# Mutating a minibinder against a bacterial cyclic nucleotide-binding domain protein

A methionine sits on a helix of the target, a bacterial cyclic nucleotide-binding domain-containing protein, and offers its flexible, oily side chain to a binder. Around it lie other nonpolar residues, a glycine-containing loop and several charges. The starting design was a three-helix minibinder of 69 residues. All structures and outcomes here were computed, so they are plausible predictions that no experiment has checked.

Target sequence: MVFKMGDFILGMGKEFALEAMEISEKLSLDEGETLFNAGDAARHFYVLIKGRVELSLGKTGPVVYMARHPGEVIGWSSLVGRNDFSASAKCRESAKLLKFDRNSFLELLQKNSANEALLFKRLAEMLGNRLLELYPTIT

Starting binder: SEDEKESPGALMNALVLAFFAGDDEEDREEKIKEIKKIIKRAKKRAKESPDPLYKQAIELGEELLRRLQ

Computed backbone of the complex, before any changes:
């Protein structure tokens, strides 16, 4: 279940894609550095360029996911109204990412209501697919 | 080849990754080379599929080249 930047912006046209890239910031972190902690305000999301970022429950809970796919979006829950991150994200190896301010990205989406609708439709489809994958495992 | 059957979303993702790979000045020629390859793949896919989203990938790729050149 990998959500990538290319899927985020598909169909929104080149001007949206360029503006999204322009509001992004390059971020480099060393192995062992923390991207965010559980409980931190969910003000950003990130796109993995290279590296490995592990996600764990709470600040000291078990590792539950390893983000390692180039283009993968980390922290996308900030876009769906969560106030705080529910997981901690820590670099398992040196990583390069793009950092997006949540509000700046939402303002860009709101310039074109069709783009805003498309993004949230895609997030809803992803969540729905995750639920469908879980049904066999809980019955 | 297998690369020539990539989806529009995969091609868009490849463009973003190529543009942000490495150092902007020192790796500029390599970025141009990689983006040209992705555009070529997108053009081949556009001939094989009526999906209009391949055109959007082509348009983004060409604009990124203009910014690098």
């Amino acid at each position: 279940m990998v959500f990538k930047m290319g899927d985020f912006i598909l169909g929104m046209g080149k001007e949206f894609a360029l503006e999204a890239m322009e509001i992004s910031e390059k971020l480099s972190l060393d192995e062992g550095e923390t991207l965010f902690n559980a409980g931190d305000a969910a003000r950003h999301f990130y796109v993995l360029i290279k590296g490995r970022v592990e996600l764990s429950l709470g600040k000291t809970g078990p590792v539950v996911y390893m983000a390692r796919h180039p283009g993968e979006v980390i922290g996308w829950s900030s876009l769906v109204g969560r106030n705080d991150f529910s997981a901690s994200a820590k670099c398992r190896e040196s990583a390069k990412l793009l950092k997006f301010d949540r509000n700046s990205f939402l303002e860009l989406l709101q310039k074109n209501s069709a783009n805003e609708a498309l993004l949230f439709k895609r997030l809803a489809e992803m969540l729905g697919n995750r639920l469908l994958e879980l049904y066999p495992t809980i019955t | 080849s297998e690369d020539e059957k990539e989806s529009p979303g995969a091609l868009m993702n490849a463009l973003v990754l190529a543009f942000f790979a490495g150092d902007d000045e020192e790796d500029r020629e390599e970025k141009i080379k990689e983006i040209k390859k992705i555009i070529k793949r997108a053009k081949k896919r556009a001939k094989e599929s009526p999906d209009p989203l391949y055109k959007q990938a082509i348009e983004l790729g060409e604009e990124l080249l203009r910014r690098l050149q």

That methionine, the target's Met21, was touched by the binder's Phe19, Phe20 and Leu64. Binder helix 1 also reached the target's Lys4, Gly6, Ile9, Leu10, Ile49, Pro70 and Leu98, while helix 3 ran from the loop at Leu10 and Gly11 along the helix carrying Ala17, Leu18 and Glu22. Each step was made on the best design so far, the current lead, and compared with it.

## Step 1: M12K

M12K put lysine in place of the binder's Met12, which rested against the target's Ile9 from helix 1. The mutant came out behind in the prediction and was dropped. Lys12 only grazed the target from Gly6 to Gly13, and the binder's Pro8 lost its hold on the target's Leu10. A charge was probably a poor match for this largely nonpolar patch.

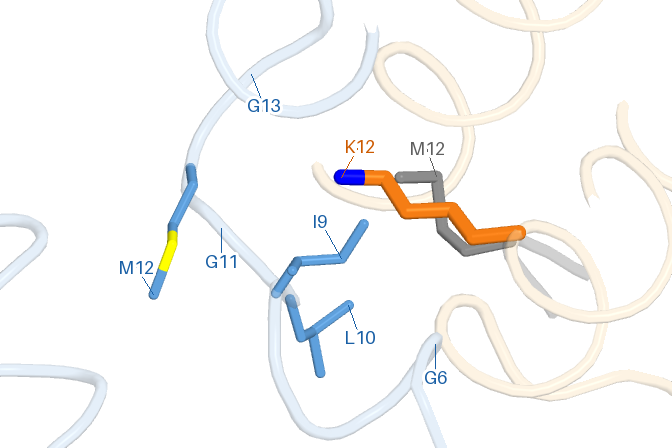
M12K beside the target's Gly6, Ile9 and Leu10, with the old side chain in gray, the new one in orange and target residues in blue. In every panel, a dashed line is a polar contact in that particular model; a bond that most other predictions lack is treated as absent in the text.

## Step 2: R67L

The binder's Arg67, on helix 3, lay against the target's Leu18 and formed a salt bridge with its Glu22. R67L left the modelled interaction about as strong as before, and the lead stood. Leu67 merely brushed Leu18 and could not pair with Glu22, which suggests that this salt bridge contributed little.

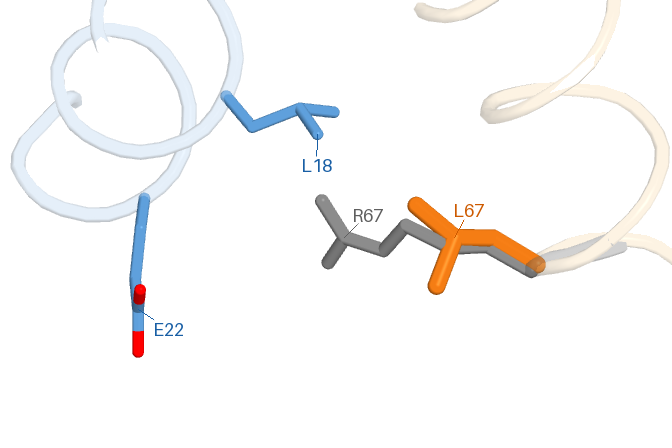
R67L with the target's Leu18 and Glu22.

## Step 3: M12R

M12R exchanged the binder's Met12, the partner of the target's Ile9, for arginine. This was predicted to destabilize the complex severely and was discarded. Arg12 made only glancing contact with the target's Gly6, Ile9, Leu10, Gly13 and Ala17. As with lysine, a long cation that prefers water seemed unable to replace nonpolar packing.

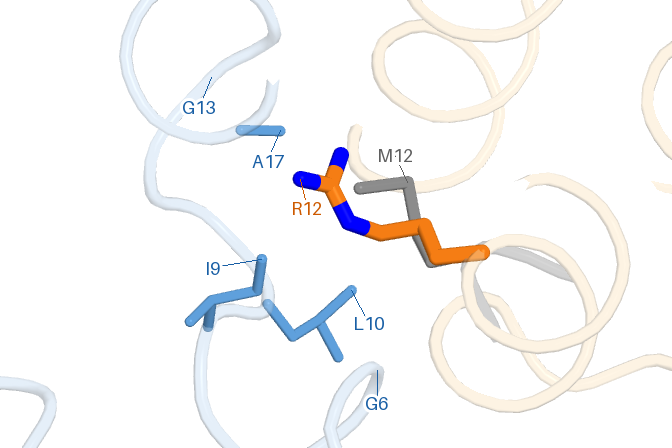
M12R near the target's Gly6, Ile9, Leu10 and Ala17.

## Step 4: P8L

Early in helix 1, the binder's Pro8 touched the target's Leu10. With P8L the modelled interaction got weaker, so proline stayed. Leu8 still met Leu10, and the contacts did not explain the loss. Proline's rigid ring may have helped to set the start of the helix.

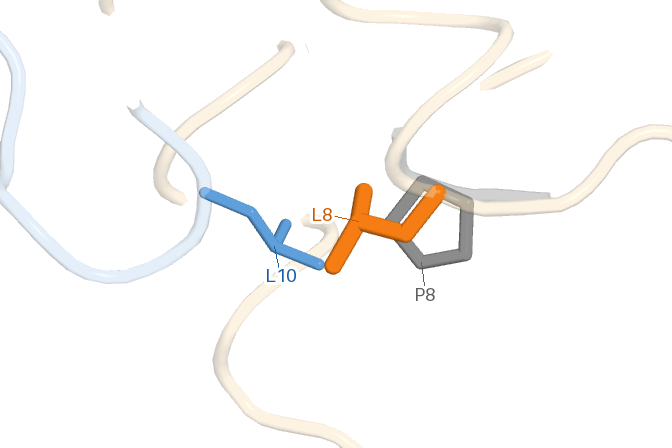
P8L next to the target's Leu10.

## Step 5: M12I

M12I placed isoleucine at the binder's Met12, opposite the target's Ile9. It was expected to help, and the mutant became the current lead. Ile12 packed against the target's Gly6, Ile9 and Leu10, and farther along the binder, Gly22 gained a backbone hydrogen bond to the target's Lys26. A compact, branched hydrocarbon probably fitted this surface more snugly than flexible methionine.

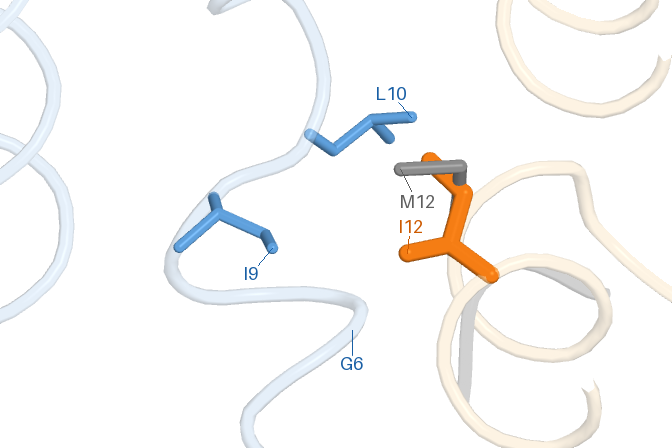
M12I with the target's Gly6, Ile9 and Leu10.

## Step 6: P8L, Q56D and L64V

These mutations replaced the binder's Pro8, which met the target's Leu10; Gln56, which lay over the target's Gly11 and Gly13 and hydrogen-bonded to the Gly11 backbone; and Leu64, which touched the target's Met21. The combination fell far behind in the prediction and was rejected. No reliable bound arrangement emerged, so new contacts could not be read. P8L had been unfavorable alone, and the shorter Asp56 and Val64 may have fallen short of their partners, but their shares were unknown.

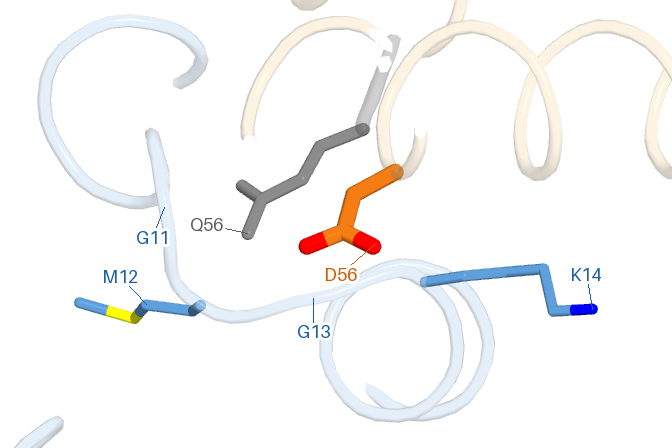
Q56D by the target's Gly11, Met12, Gly13 and Lys14.

## Step 7: N13T, F19Y and L60I

The binder's Asn13 touched the target's Lys4 and hydrogen-bonded to the backbone of its Gly6 and Pro70. Binder Phe19 lay on the target's Met21, and binder Leu60 on its Ala17 and Leu18. Together, N13T, F19Y and L60I were predicted to stabilize the complex, and all three were carried forward.

Thr13 kept the Lys4 contact and the Gly6 bond, Tyr19 had no lasting partner, and Ile60 settled on the target's Lys14 and Ala17. The binder's Leu17 and Leu64 picked up the target's Gly71 and Leu18, respectively, while its Ile12 let go of Leu10. The helices may have seated better, though no single mutation could be credited.

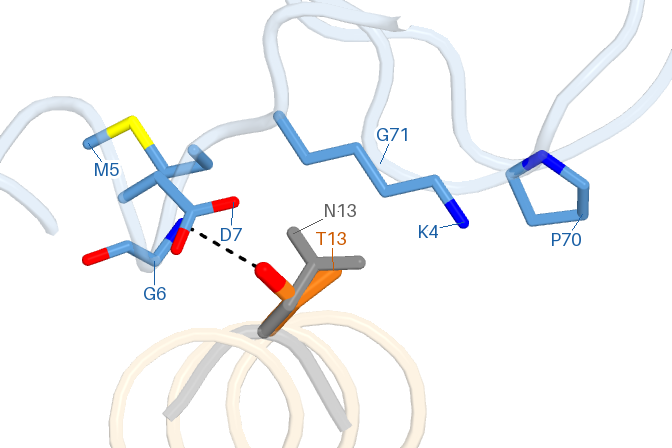
N13T among the target's Lys4, Gly6, Pro70 and Gly71.

## Step 8: E59W

E59W introduced tryptophan on helix 3, where the binder's Glu59 leaned on the target's Lys14. It was expected to hurt badly and was not kept. Trp59 still touched Lys14, but the binder's Gln56 slipped off the target's Gly13. The large double ring may have disturbed the neighboring fit while removing a charge complementary to lysine, although the contacts hardly accounted for so large a loss.

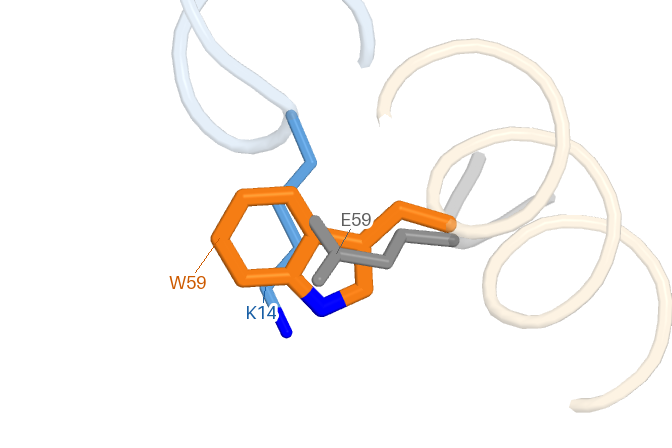
E59W beside the target's Lys14.

## Step 9: L17W, E63L and R67Y

The binder's Leu17 nestled against the target's Ile49, Pro70 and Gly71. Its Glu63 and Arg67 both touched the target's Leu18, with Arg67 also pairing with Glu22. After L17W, E63L and R67Y, the modelled interaction got much weaker, and the lead was unchanged. The model could not place this binder with confidence. Crowding by Trp17 was one plausible cause, but the mutations were not tested separately.

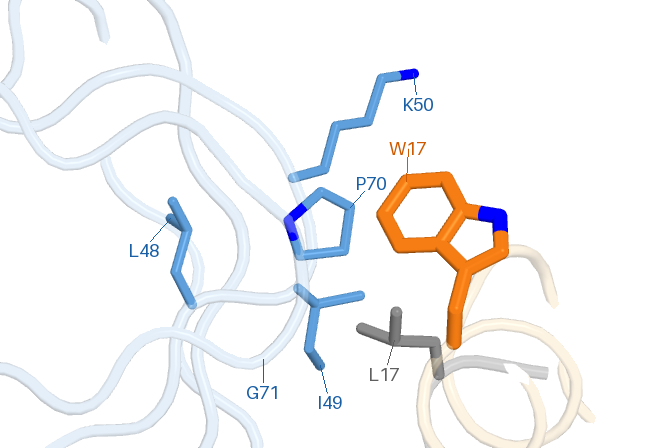
L17W near the target's Ile49, Pro70 and Gly71.

## Step 10: I12Q, V16W and E59Y

This step altered the binder's Ile12, on the target's Gly6 and Ile9; Val16, on its Met5 and Met21; and Glu59, on its Lys14. The mutant came out roughly level in the prediction and was not adopted.

Gln12 only skimmed the target's Gly6 and Leu10, Tyr59 stayed on Lys14, and Trp16 spread over Met5, Ile9, Ala20, Met21, Leu98 and Phe100. The binder's Phe20 lost the target's Lys26, and its Gln56 lost both the Gly11 hydrogen bond and the Gly13 contact. Broader packing at position 16 may have offset these losses. The result also showed that an aromatic residue at 59 could be tolerated in some settings.

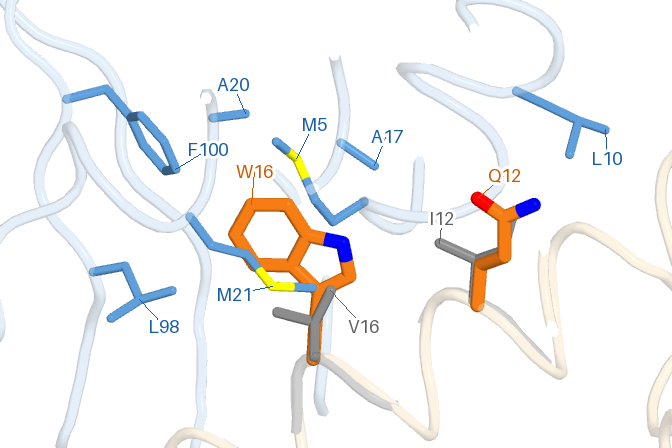
V16W and I12Q with the target's Met5, Leu10, Met21, Leu98 and Phe100.

## Step 11: F20I, E63Q and L64N

The binder's Phe20 spanned the target's Met21, Lys26 and Leu98, while its Glu63 touched Leu18 and its Leu64 covered Leu18 and Met21. F20I, E63Q and L64N were predicted to destabilize the complex greatly and were set aside.

Ile20 retained the same partners and added a backbone hydrogen bond to Lys26, and Gln63 met the target's Lys14 and Leu18. Asn64, however, scarcely reached Met21, and the binder's Asp24 lost its salt bridge to Lys26. A polar amide on the nonpolar patch was a likely liability, though it was not isolated.

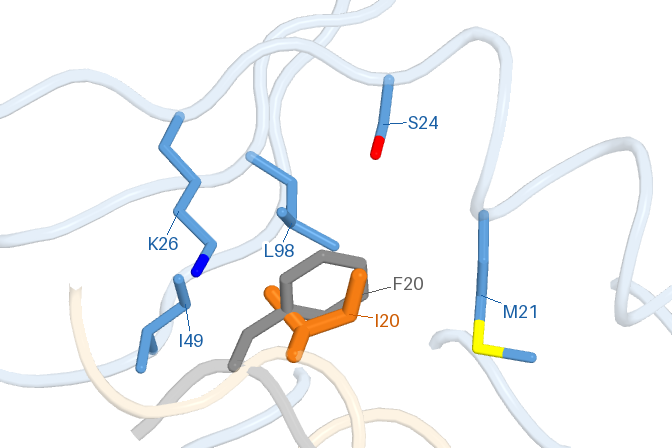
F20I with the target's Met21, Lys26 and Leu98.

## Step 12: D24L, Q56Y and L64Y

In the loop after helix 1, the binder's Asp24 paired with the target's Lys26. On helix 3, Gln56 bonded to the target's Gly11 backbone and Leu64 lay across its Leu18 and Met21. Replacing them by D24L, Q56Y and L64Y left the design far behind in the prediction, so the lead held.

Leu24 found no stable partner, Tyr56 covered the target's Gly11 and Gly13 without the hydrogen bond, and Tyr64 kept only Leu18. The binder's Phe20 shifted from Lys26 toward Glu22. Fresh packing elsewhere, including binder Ala21 on target Ile49, apparently could not make up for the lost polar links and Met21 contact.

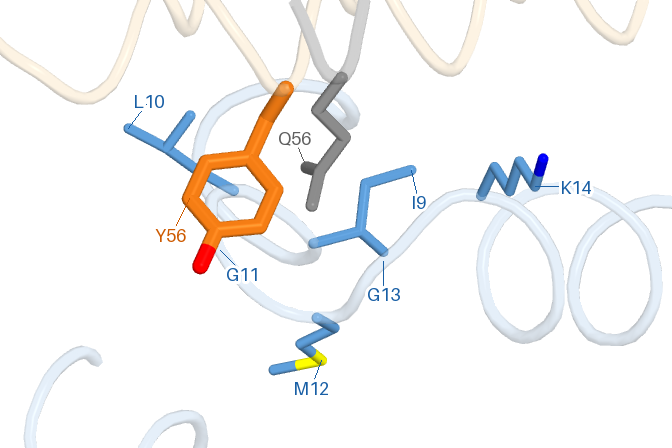
Q56Y over the target's loop from Leu10 to Gly13.

## Step 13: T13M

The binder's Thr13 touched the target's Lys4 and hydrogen-bonded to the backbone of its Gly6. T13M made the modelled interaction far weaker, and threonine was retained. Met13 reached the target's Lys4, Met5 and Gly71 but gave up that bond, while the binder's Ile12 and Leu17 lost Gly6 and Gly71, respectively. A new hydrogen bond from binder Gln56 to the target's Ile9 backbone did not compensate. This spot probably called for a small polar group able to satisfy the target backbone.

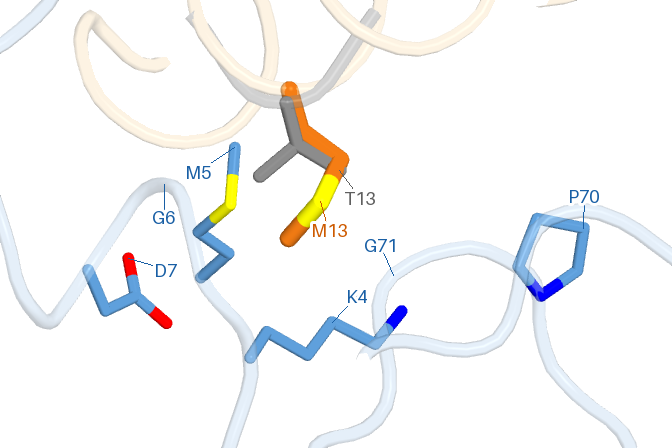
T13M among the target's Lys4, Met5, Gly6 and Gly71.

## Step 14: D27E

D27E lengthened the binder's Asp27, a loop residue with no persistent target contact. It was expected neither to help nor to hurt appreciably, and the lead remained. Glu27 also stayed clear of the target, as might be expected of a conservative swap outside the interface.

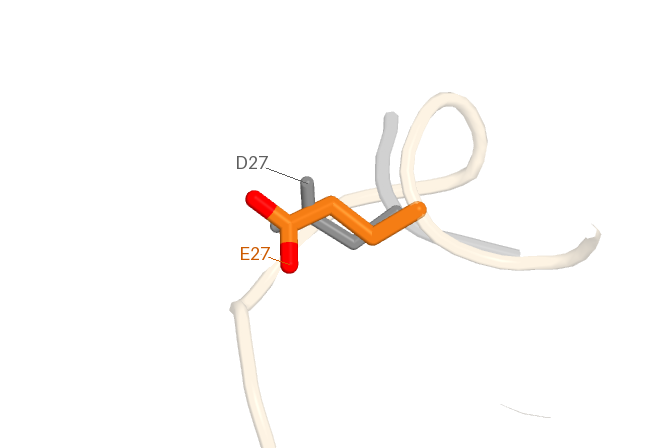
D27E, with no target residue near enough to be drawn.

## Step 15: E29K

E29K reversed the charge of the binder's Glu29, on helix 2 and without a regular partner on the target. The prediction hardly moved, and the mutation was left out. Lys29 did not engage the target either, so its charge was probably too remote to matter.

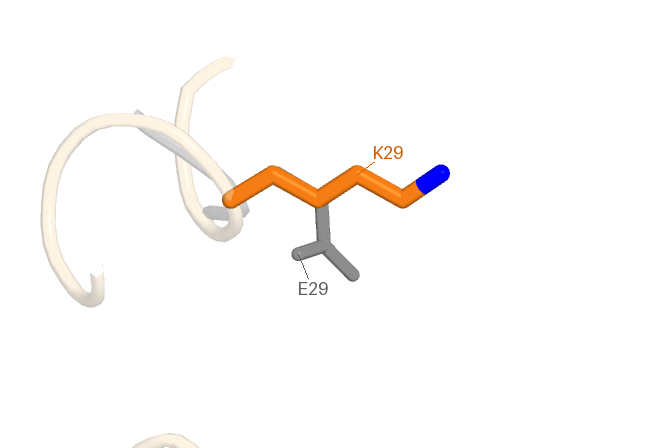
E29K, which has no target residue within drawing range.

## Step 16: I12F

I12F put an aromatic ring where the binder's Ile12 met the target's Gly6 and Ile9. The change was expected to hurt, and isoleucine stayed. Phe12 reached widely, to the target's Met5, Ile9, Leu10, Ala17 and Met21, and binder Gln56 gained Leu10. Yet the binder's Leu17, Glu59 and Leu64 came away from the target's Gly71, Lys14 and Leu18, respectively. The ring may have acted as a wedge, gaining local contact at the expense of the overall fit.

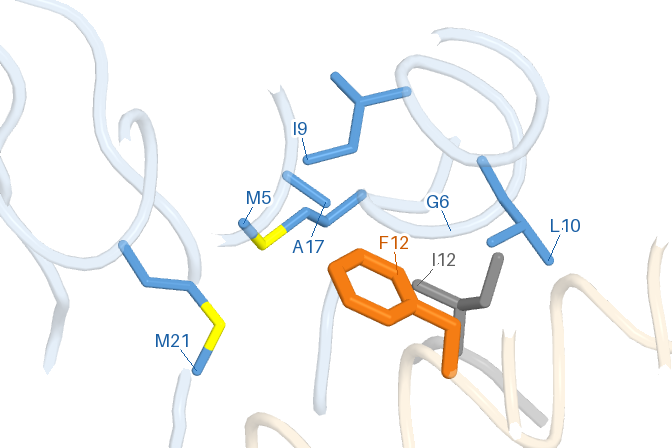
I12F with the target's Met5, Ile9, Leu10, Ala17 and Met21.

## Step 17: T13L, Y19F and Q56E

The binder's Thr13 touched the target's Lys4 and bonded to its Gly6, Tyr19 lacked a steady partner, and Gln56 covered the target's Gly11 and Gly13 while bonding to Gly11. T13L, Y19F and Q56E together were predicted to destabilize the complex strongly, and the set was rejected.

Phe19 met the target's Met21, and Glu56 hydrogen-bonded to the backbone of both glycines. Leu13 touched Lys4 and Gly71 but lost the Gly6 bond, and binder Leu17 again left Gly71. The resemblance to T13M made position 13 the main suspect.

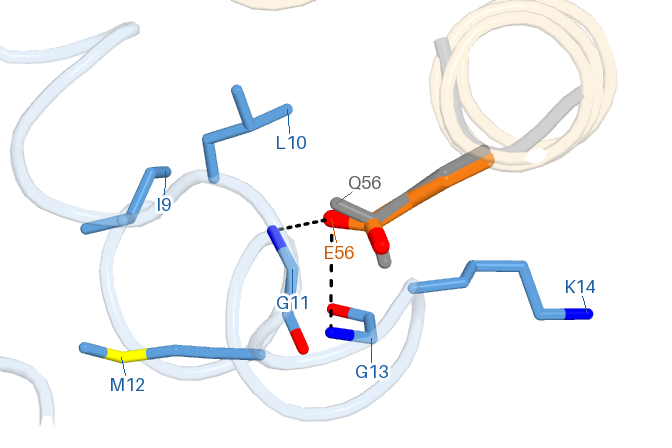
Q56E along the target's Leu10, Gly11, Gly13 and Lys14.

## Step 18: L53Q

L53Q placed an amide on helix 3, where the binder's Leu53 packed against the target's Leu10. The modelled interaction was essentially unchanged, and the lead was kept. Gln53 held on to Leu10 and bonded to the target's Gly11 backbone, but the binder's Gln56 lost its own Gly11 bond and its Gly13 contact. One hydrogen bond seemed simply to have been traded for another.

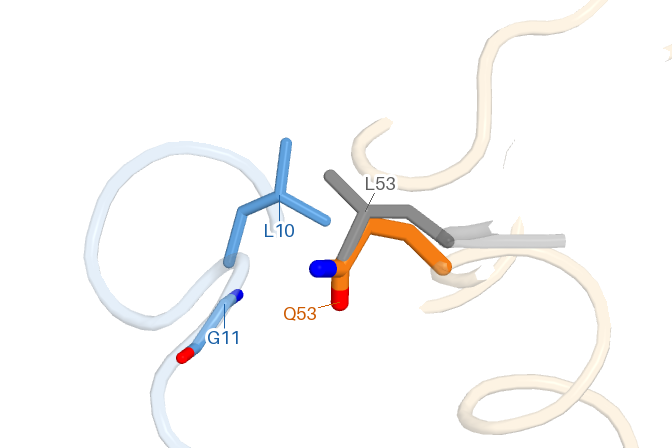
L53Q beside the target's Leu10 and Gly11.

## Step 19: Q56E

Q56E alone converted the binder's Gln56, which rested on the target's Gly11 and Gly13 and bonded to the Gly11 backbone, from an amide to an acid. It came out ahead in the prediction and became the current lead. Glu56 preserved the packing and hydrogen-bonded to the backbone of both glycines. A carboxylate can accept hydrogen bonds at both oxygens, which probably suited the loop's exposed NH groups. This also pointed to T13L, Y19F or both as the source of the loss in step 17.

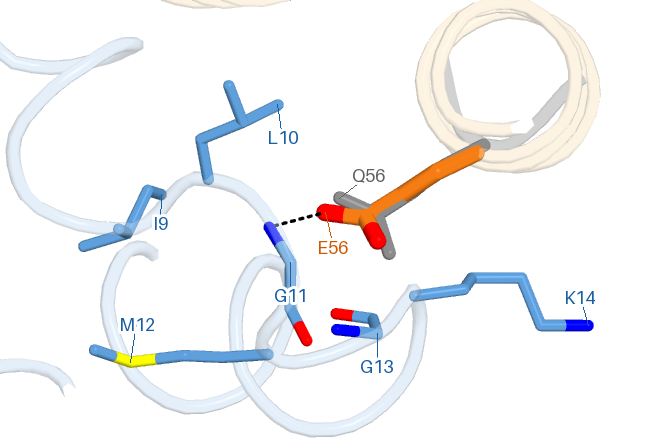
Q56E facing the target's Gly11, Met12, Gly13 and Lys14.

## The final design

The best design carried M12I, N13T, F19Y, Q56E and L60I. It came out far ahead of the start in the prediction, with a confidently modelled interface. In this model the binder's Tyr19 did rest on the target's Met21.

Final binder: SEDEKESPGALITALVLAYFAGDDEEDREEKIKEIKKIIKRAKKRAKESPDPLYKEAIEIGEELLRRLQ

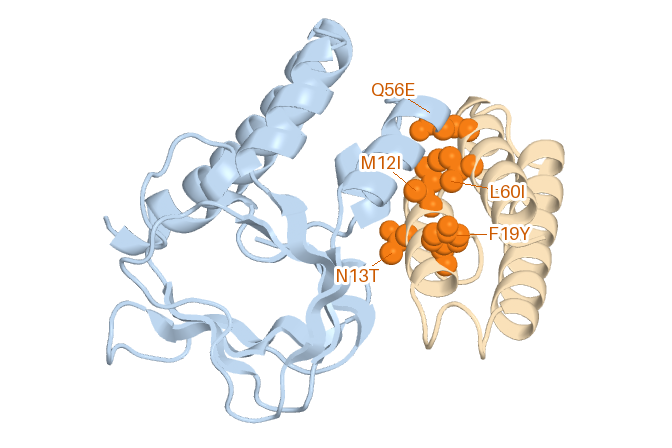
The final complex, with the target in pale blue, the binder in pale orange and the side chains that differ from the start as orange spheres.

## What the predictions favor for this target

The predictions favored a nonpolar core held by hydrogen bonds to the target's backbone. The clearest preferences were at three binder positions: a compact, branched hydrophobe at 12 against the target's Gly6 and Ile9; a small polar residue such as threonine at 13, bonding to Gly6; and glutamate at 56, bonding to Gly11 and Gly13.

The rest of the modelled core set the binder's Val16, Tyr19, Phe20 and Leu64 around the target's Met21, Leu17 against Ile49, Pro70 and Gly71, and Ile60 against Lys14 and Ala17. Binder Asp24 paired with the target's Lys26. These positions were varied only in combination, so their individual needs were less certain.

Positive charge or a bulky ring at binder position 12, larger nonpolar side chains at 13, leucine for Pro8 and tryptophan at 59 were disfavored, as was every combination that replaced Leu64. Binder positions 27, 29, 53 and 67 tolerated the single mutations tried. Wider contact by one side chain brought no predicted gain when its neighbors lost their hold on the target.